User: The target is the ribosomal processing cysteine protease Prp from Furfurilactobacillus, possibly one domain of it: MIKVDISRNAKRQPVRFVMTGHAGAGDYGEDIVCAAASVLAITTVNALDEIAGVHPTISSDDDNGGFLEVVINDRNQAAETILATFILGMTQVAQKYTQFVTISDGHIN
The binder is an antibody Fv, heavy chain then light chain: VH: EVKLVESEGGLVQPGSSMKFSCTASGFTFSKYDMAWVRQVPGKGLEWVANINSKGDKTDYLDSLKSRFIISRDNAKNILYLQMSSLKSEDTATYYCARQKTFSVLAYWGQGTTLTVSS VL: DIVMTQSQKFMSTSVGDRVSVTCKASQNSIFGTAWYQQKPGQSPKALIYSTVNRASGVPDRFTGSGSGTDFTLTINNVQSEDLAYFCQQSYKRRFTFGGGTKLEIK

Predicted structure:
Amino acid sequence: MIKVDISRNAKRQPVRFVMTGHAGAGDYGEDIVCAAASVLAITTVNALDEIAGVHPTISSDDDNGGFLEVVINDRNQAAETILATFILGMTQVAQKYTQFVTISDGHIN
Amino acid sequence: EVKLVESEGGLVQPGSSMKFSCTASGFTFSKYDMAWVRQVPGKGLEWVANINSKGDKTDYLDSLKSRFIISRDNAKNILYLQMSSLKSEDTATYYCARQKTFSVLAYWGQGTTLTVSS
Amino acid sequence: DIVMTQSQKFMSTSVGDRVSVTCKASQNSIFGTAWYQQKPGQSPKALIYSTVNRASGVPDRFTGSGSGTDFTLTINNVQSEDLAYFCQQSYKRRFTFGGGTKLEIK
Repeated sequence: MIKVDISRNAKRQPVRFVMTGHAGAGDYGEDIVCAAASVLAITTVNALDEIAGVHPTISSDDDNGGFLEVVINDRNQAAETILATFILGMTQVAQKYTQFVTISDGHIN
Repeated sequence: EVKLVESEGGLVQPGSSMKFSCTASGFTFSKYDMAWVRQVPGKGLEWVANINSKGDKTDYLDSLKSRFIISRDNAKNILYLQMSSLKSEDTATYYCARQKTFSVLAYWGQGTTLTVSS
Repeated sequence: DIVMTQSQKFMSTSVGDRVSVTCKASQNSIFGTAWYQQKPGQSPKALIYSTVNRASGVPDRFTGSGSGTDFTLTINNVQSEDLAYFCQQSYKRRFTFGGGTKLEIK
């Protein structure tokens, strides 16, 4: 199962997203969902850099089971649109494939 | 035009220290993660270290972690590599590089050669 | 950490040929594979990032592909210079390069 955690600031702007999950032998349906989630995440990282001109802090940390952590340090309107598109896409994937993807979207106090 | 220029190389004895600098121009230096990569003559590429845009997160090749320090001065647009306790196996051409996320090292300097020899 | 293996250290080819340089990763990386070209006496130049994307100014005769842990740089219309090609992936903020493949033009 892939878990997507969205963290937001007091203005409800996304400031961090973390994707965790196990890469392993799975059914065909799990492979499609893993591919969809991975493409959304990587395309978002590339778009932040290439389209918005912002450069988030990125890591992958298997110690916590995470395969991607993205922290948004700089913001502009293009970055907000790209991040909103990411959250929309991941929400739709999670709603369609509830057995394989969960999304948690919350505030940072 | 993105431009990365490493400081002059040198010949040093084993056990010596040396510091390379890399002067960046043509882009907003403080927005990019940076790396050092080295290449032994006639051999492959070896990543040495990287540093994030703010300068507060660094990573090193494990065998070099105790002897090499990467740092940056965002006010002067300079990346540094401090090397201590140099060994003959540290003989290489050292490249400064600008990261495009962790996907690629998109821009490289011309390289600077360190020779560690008795 | 990821080990990047380029099992062929040398490949013979001719000008105008289509050649494929291969690279195997010990595990999958979400950042994909980058490919670099190095001419003798010069610094490396980025060709491909994220497995399939050409870097700025790179001609379309260079094509990246791959899935899982197997990656390929396809070079159409090979030019008349001795060139080396390196693959690379990143894992836990660290970069790992393949050992390189040198094209020898006959």
Which part of the target is in play?

Advisor: A mixed patch. One helix offers S38, I42, V45, N46, D49 and E50. Strands add M19, T57 to D61 and L68, and loops add H22, H55, P56, D62, D63, N73 and D74. So greasy spots (I42, V45, I58, L68) sit among many acids. Numbering is sequential along each chain as shown. Structures and outcomes alike are computed: a structure prediction model's interface score, not a lab assay, decides how each mutant is labelled. For the starting design, the model finds no placement it trusts.

User: Take light-chain R93N, in CDR-L3. With no trusted placement, R93 has no known contacts. Does this mutation weaken or strengthen the association with the target?

Advisor: It strengthens it, by prediction, and is carried forward as the best design so far. N93 now sits against the target's S59. A plausible reason is that a short, polar, uncharged side chain suits this serine-lined strand better than a long, charged arginine.

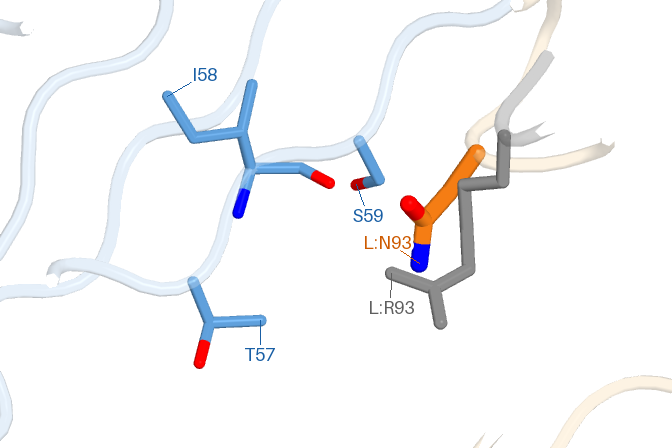
Light-chain R93N, with the old side chain in gray, the new one in orange and the target's T57, I58 and S59 in blue. Here and below, any dashes link polar atoms that lie close in one sampled model; some don't hold up in repeat predictions, and the text doesn't count them.

User: Next, a triple mutant: heavy-chain K54Y + light-chain I30T + light-chain K92R. K54 (CDR-H2) has no steady contact. I30 (CDR-L1) only grazes the target's A23, G24, I42 and L68. K92 (CDR-L3) rests on S60 and D61, with a backbone H-bond to S60 and a salt bridge to D61. Improvement or liability?

Advisor: A large liability, as predicted, so the best design so far stays. The model no longer settles on a placement, which leaves no new contacts to read. K92R keeps the positive charge, so lost charge can't be the explanation, and the three mutations can't be separated.

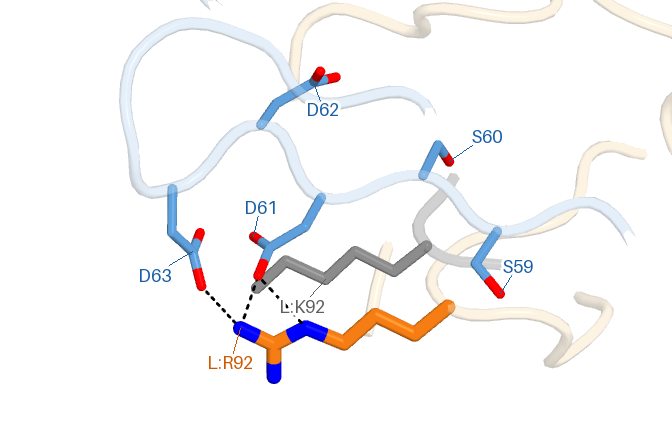
Light-chain K92R beside the target's S59, S60, D61, D62 and D63.

User: Heavy-chain Y32T, in CDR-H1. Y32 packs against the target's H55 and hydrogen-bonds to it. Is the effect on interface affinity enhancing, neutral or detrimental?

Advisor: Strongly detrimental, by prediction, and the mutation is dropped. The trusted placement disappears. Threonine keeps a hydroxyl but has no aromatic ring, so the likely loss is the broad surface that covers H55.

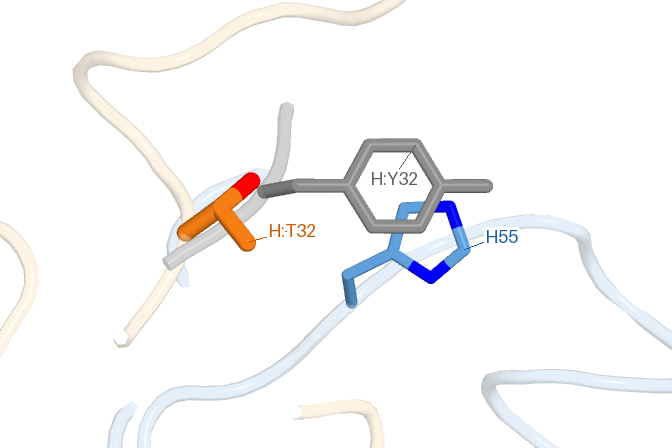
Heavy-chain Y32T facing the target's H55.

User: Heavy-chain K31I, also in CDR-H1. K31 forms a salt bridge with the target's D74. Does the mutant bind more weakly or more strongly?

Advisor: Much more weakly, the model predicts, and again without a placement it trusts. The best design so far is unchanged. Isoleucine has no charge to pair with D74, which probably accounts for the loss.

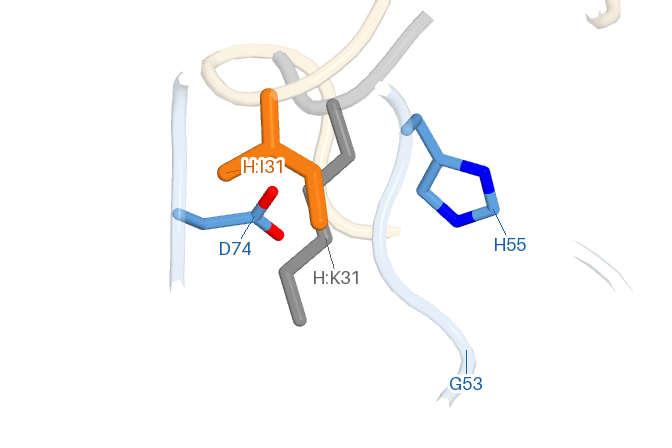
Heavy-chain K31I near the target's G53, H55 and D74.

User: Four mutations together: heavy-chain S53Q + heavy-chain T101A + light-chain S50Q + light-chain Y91H. S53 (CDR-H2) grazes T57 and N73. T101 (CDR-H3) packs on V45, D49, P56 and I58. S50 (CDR-L2) touches nothing steadily, and Y91 (CDR-L3) grazes S60 and D61. Does the set improve binding?

Advisor: It is predicted to, and all four are carried forward. Q53 packs on N73 and hydrogen-bonds to the backbone of H55, while Q50 hydrogen-bonds to N46. H91 packs on D61, and A101 keeps only D49. Elsewhere, light-chain Q27 gains an H-bond to D63 and K92 loses its backbone H-bond to S60. Glutamine's longer amide side chain probably reaches partners that serine can't, but no single mutation can claim the gain.

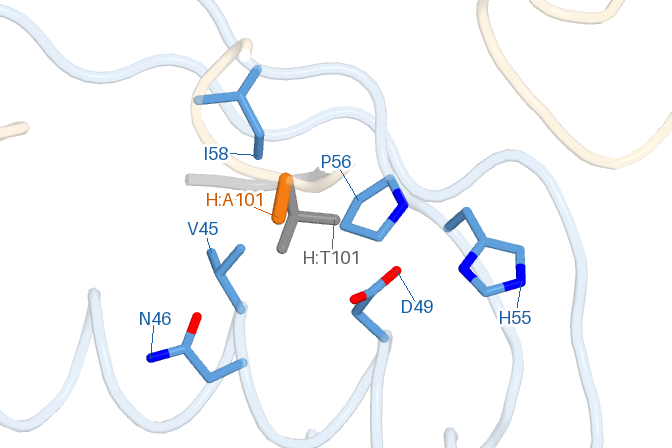
Heavy-chain T101A among the target's V45, N46, D49, H55, P56 and I58.

User: Now heavy-chain T58I (CDR-H2) + light-chain R94K + light-chain F95L (both CDR-L3). None of the three old residues has a steady contact. Enhancing, neutral or detrimental?

Advisor: Enhancing, by prediction, and this mutant becomes the best design so far. Yet the new residues don't touch the target steadily either. Heavy-chain Q53 gains an H-bond to N73, while light-chain H91 loses its packing on D61. The contacts don't explain the gain.

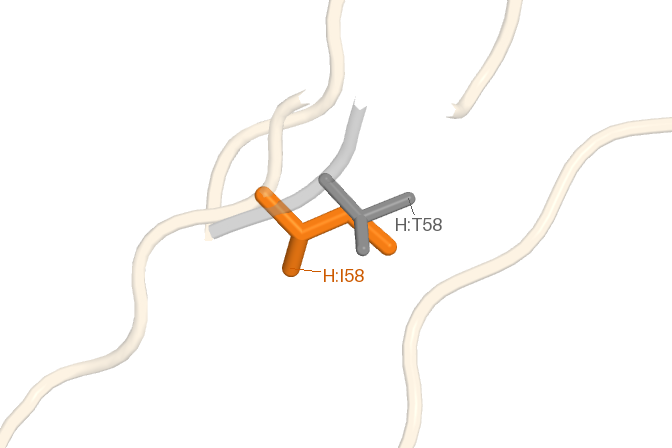
Heavy-chain T58I, with no target residue close enough to be drawn.

User: Heavy-chain N52S, in CDR-H2. N52 only brushes the target's T57. Does the mutation weaken or strengthen the association?

Advisor: Neither, according to the prediction: it comes out about the same and isn't adopted. S52 brushes T57 just as lightly, and heavy-chain K31 now packs on D74. Swapping one small polar residue for another at a marginal contact would be expected to matter little.

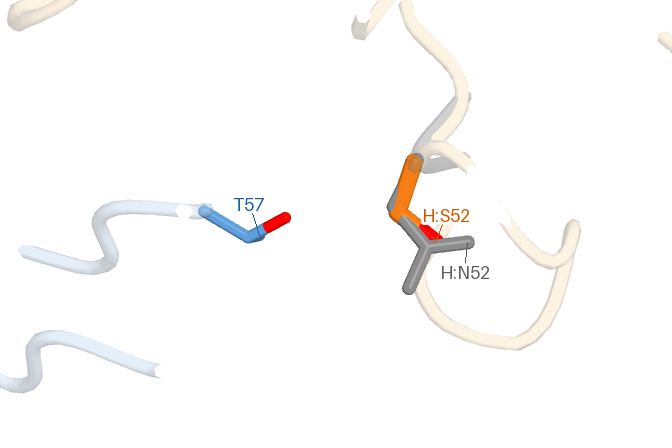
Heavy-chain N52S near the target's T57.

User: The same N52S, now in heavy-chain D33A + N52S + V104Y. D33 (CDR-H1) hydrogen-bonds to T57, N52 still brushes T57, and V104 (CDR-H3) has no steady contact. Improvement or liability?

Advisor: A predicted improvement, and all three mutations are carried forward. A33 and Y104 make no steady contact, and S52 still only brushes T57. Q53 now hydrogen-bonds to T57 and leaves N73, heavy-chain K57 packs on S59, and light-chain I30 packs on H22. N52S alone was neutral, so the gain probably needs D33A, V104Y or the combination. Removing an acid from beside an acid-rich target may help, but that isn't isolated.

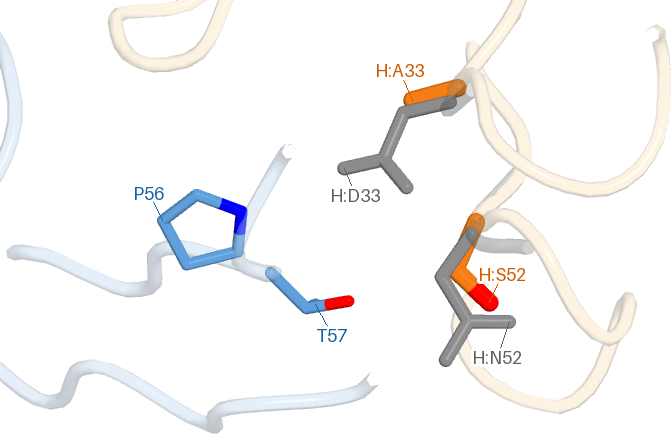
Heavy-chain D33A and N52S near the target's P56 and T57.

User: Back to heavy-chain Y32, which still packs on H55 and hydrogen-bonds to it. How would you classify Y32F?

Advisor: Neutral, by prediction, so the best design so far keeps its tyrosine. F32 still packs on H55 without the H-bond. Set beside Y32T, this suggests that the ring matters more than the hydroxyl.

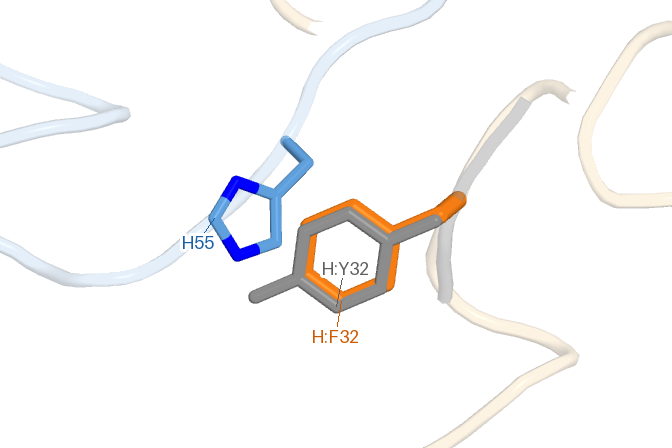
Heavy-chain Y32F facing the target's H55.

User: Heavy-chain F102E + light-chain S29P + light-chain F31I. F102 (CDR-H3) packs on I42 and V45. In CDR-L1, S29 hydrogen-bonds to D62 and F31 packs on S60 and L68. Weaker or stronger?

Advisor: Far weaker, the model predicts, with no placement it trusts, so none of the three is kept. A charged glutamate is a poor match for greasy I42 and V45, which may contribute, but the mutations aren't separated.

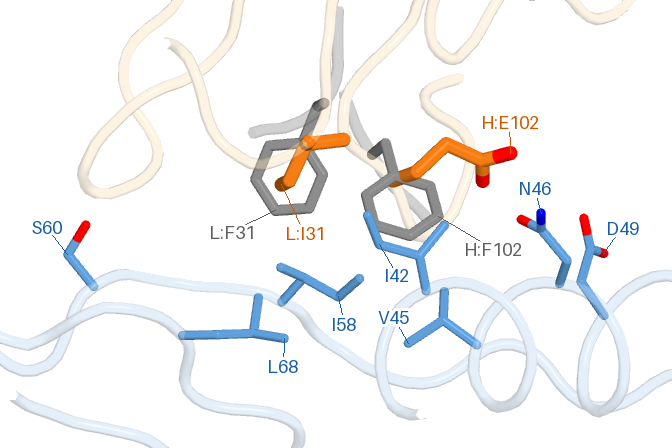
Heavy-chain F102E and light-chain F31I among the target's I42, V45, N46, D49, I58, S60 and L68.

User: Light-chain Q50M, in CDR-L2. Q50 hydrogen-bonds to the target's N46. Does methionine improve binding?

Advisor: No, it is a predicted liability, and Q50 stays. M50 packs on I42 instead. Methionine lacks the amide that pairs with N46, and the greasy contact apparently doesn't make up for it.

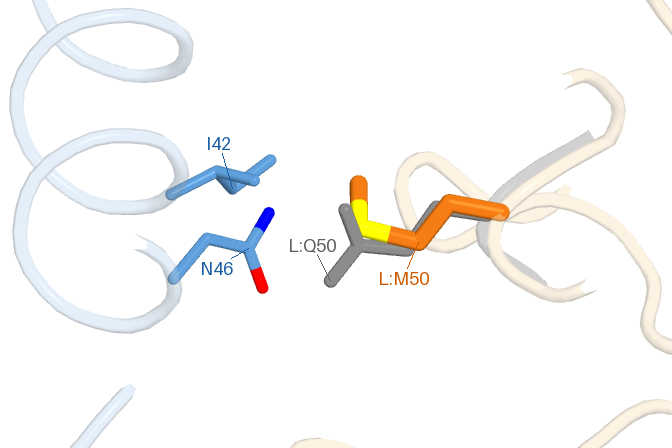
Light-chain Q50M near the target's I42 and N46.

User: Heavy-chain Q99L, in CDR-H3. Q99 has no steady contact with the target. Enhancing, neutral or detrimental?

Advisor: Enhancing, by prediction, and L99 is carried forward. It doesn't touch the target steadily either, but its neighbors shift. Heavy-chain K100 packs on E50, F102 trades I42 and V45 for T57, and light-chain I30 gains a backbone H-bond to D62, while F31 leaves S60. The effect may be indirect, through the loop's shape, though the contacts can't prove it.

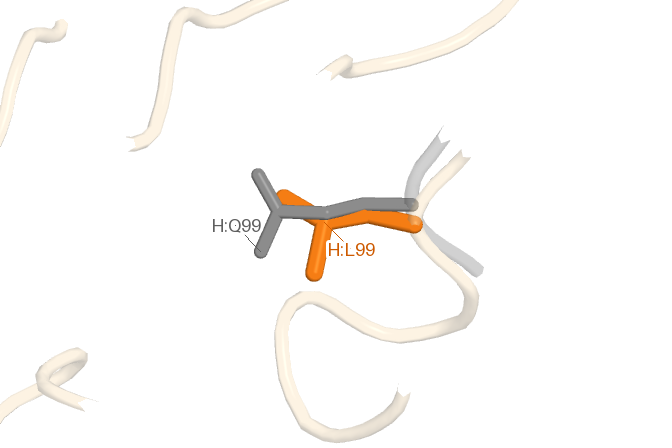
Heavy-chain Q99L, with no target residue close enough to be drawn.

User: Heavy-chain Y32D + Q53V + F102L, plus light-chain S29R. Y32 holds H55 as before, Q53 hydrogen-bonds to T57 and the backbone of H55, F102 packs on T57 and I58, and S29 grazes D62. Does this weaken or strengthen the association?

Advisor: It weakens it greatly, by prediction, and the best design so far stands. No trusted placement remains. Y32D removes the ring and Q53V removes the amide, so losing both anchors around H55 is a likely factor, though the shares can't be split.

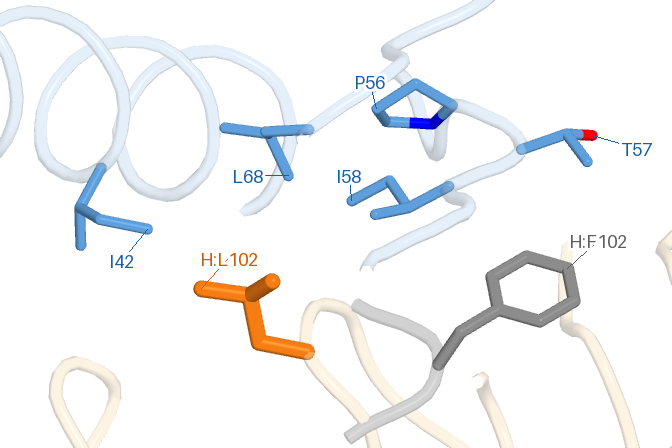
Heavy-chain F102L, laid onto the earlier design's pose, near the target's I42, P56, T57, I58 and L68.

User: Light-chain F31V alone, in CDR-L1. F31 packs on the target's I42, I58 and L68. Improvement or liability?

Advisor: A liability, by prediction, so F31 stays. V31 has no steady contact. F102 swings back to I42 and V45 and gives up T57, S29 hydrogen-bonds to D62, and I30 leaves I42. Valine is probably too small to fill the greasy space that phenylalanine covers.

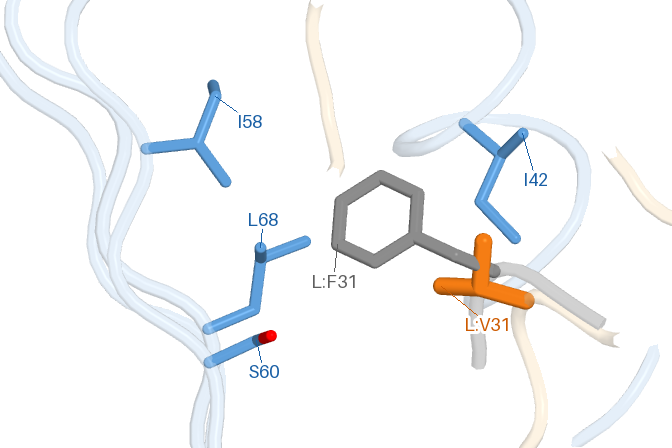
Light-chain F31V near the target's I42, I58, S60 and L68.

User: Heavy-chain K57T + K100Y + F102M. K57 (CDR-H2) packs on S59. In CDR-H3, K100 packs on D49 and E50 with salt bridges to both, and F102 packs on T57 and I58. How does the affinity change?

Advisor: Detrimentally, by prediction, and the set is dropped. T57 of the heavy chain touches nothing steadily. Y100 packs on N46, D49 and E50 and hydrogen-bonds to N46 and E50, while M102 keeps only I58. Light-chain Q27 loses D63, and I30 swaps H22 and its D62 H-bond for F67. Two positive charges vanish near an acidic surface, a plausible but unisolated cause.

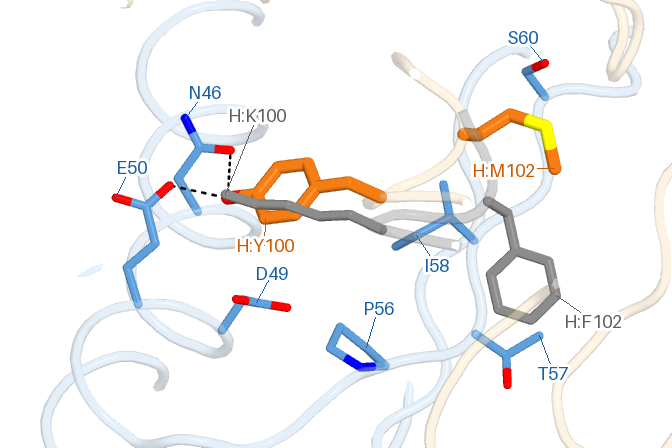
Heavy-chain K100Y and F102M among the target's N46, D49, E50, P56, T57, I58 and S60.

User: Heavy-chain K31N + F102L, plus light-chain F31Y. K31 pairs with D74, F102 packs on T57 and I58, and F31 packs on I42, I58 and L68. Weaker or stronger?

Advisor: Far weaker, by prediction, so the best design so far is unchanged. N31 only grazes H55 and D74, L102 keeps I58 alone, and Y31 keeps I42 alone. K100 also stops packing on E50, Q27 loses D63 and I30 loses H22, though K57 gains a salt bridge to E69. Losing the charge at position 31 probably hurts, but three mutations share the result.

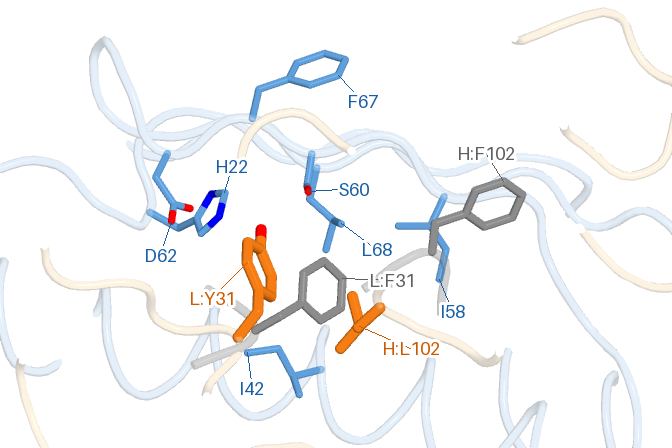
Light-chain F31Y and heavy-chain F102L among the target's H22, I42, I58, S60, D62, F67 and L68.

User: Heavy-chain Y32L + light-chain Y49R + light-chain N53S. Y32 holds H55, Y49 (framework) hydrogen-bonds to E50, and N53 (CDR-L2) grazes N46. Does the trio improve binding?

Advisor: No, it is a predicted liability and isn't kept. L32 still packs on H55 but has no H-bond. R49 packs on E50 and forms salt bridges with D49 and E50, while S53 touches nothing steadily. Heavy-chain K100 loses its hold on E50, so R49 may be competing for the same acid rather than adding to the grip.

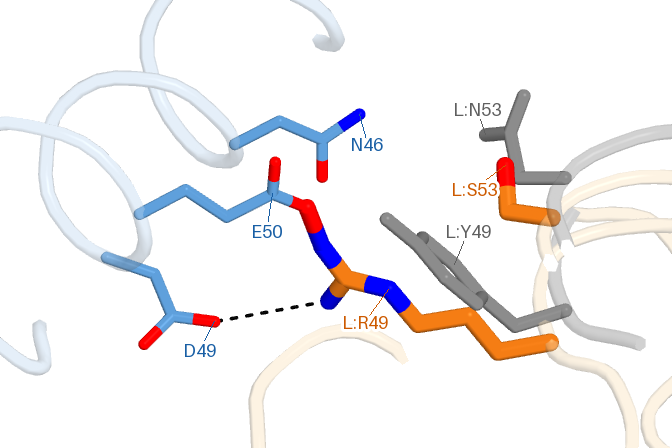
Light-chain Y49R and N53S near the target's N46, D49 and E50.

User: Light-chain Y49Q by itself. Y49 hydrogen-bonds to the target's E50. Enhancing, neutral or detrimental?

Advisor: Detrimental, by prediction, and Y49 stays. Q49 only grazes E50. Glutamine is polar too, but it lacks tyrosine's large ring, which may be why the contact fades.

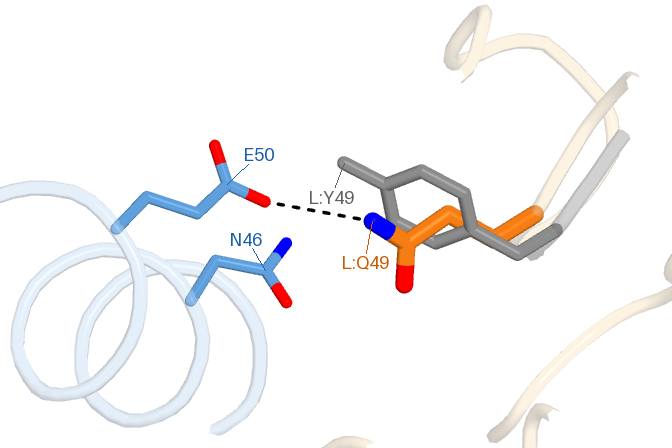
Light-chain Y49Q near the target's N46 and E50.

User: Which design is best overall, and what does this target want from a binder?

Advisor: The best is the mutant that added heavy-chain Q99L. It is predicted to be far better than the start, with a confidently modelled interface. Its sequence is: VH: EVKLVESEGGLVQPGSSMKFSCTASGFTFSKYAMAWVRQVPGKGLEWVANISQKGDKIDYLDSLKSRFIISRDNAKNILYLQMSSLKSEDTATYYCARLKAFSYLAYWGQGTTLTVSS VL: DIVMTQSQKFMSTSVGDRVSVTCKASQNSIFGTAWYQQKPGQSPKALIYQTVNRASGVPDRFTGSGSGTDFTLTINNVQSEDLAYFCQQSHKNKLTFGGGTKLEIK

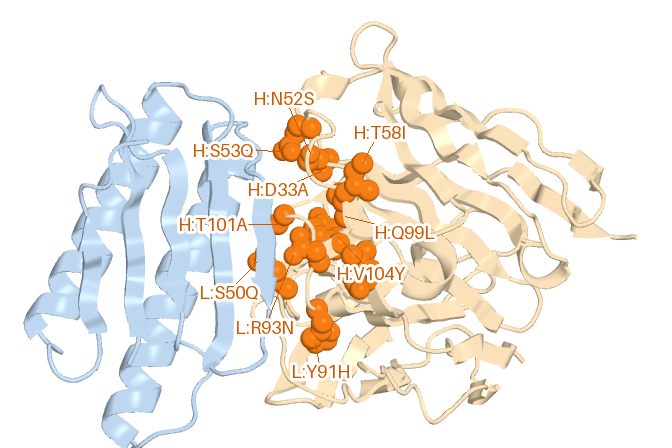
The whole final complex, with the target in pale blue, the binder in pale orange and the side chains that differ from the start as orange spheres.

Advisor: The predictions favor positive charge facing the acids. Heavy-chain K31 pairs with D74, and losing that lysine to isoleucine alone is very costly. Heavy-chain K100 answers D49 and E50, and light-chain K92 answers D63, though neither was tested alone. More charge isn't automatically better, as R93N and the group with Y49R suggest.

They also favor an aromatic ring at heavy-chain 32, over H55: phenylalanine serves as well as tyrosine, threonine doesn't. Light-chain F31 should stay large and greasy against I42, I58 and L68. Valine alone is worse, and isoleucine and tyrosine appear only in losing groups. Heavy-chain F102 looks similar, since glutamate, leucine and methionine all sit in losing groups, but none was isolated.

Polar side chains suit the spots between: light-chain N93 at S59, Q50 at N46 and Y49 at E50, with heavy-chain Q53 at H55 and T57 likely useful too. What to avoid is trimming the rings, stripping the lysine at 31 or swapping Q50's amide for grease. Residues that never touch the target, such as heavy-chain L99, can still shift the prediction, so they deserve testing as well.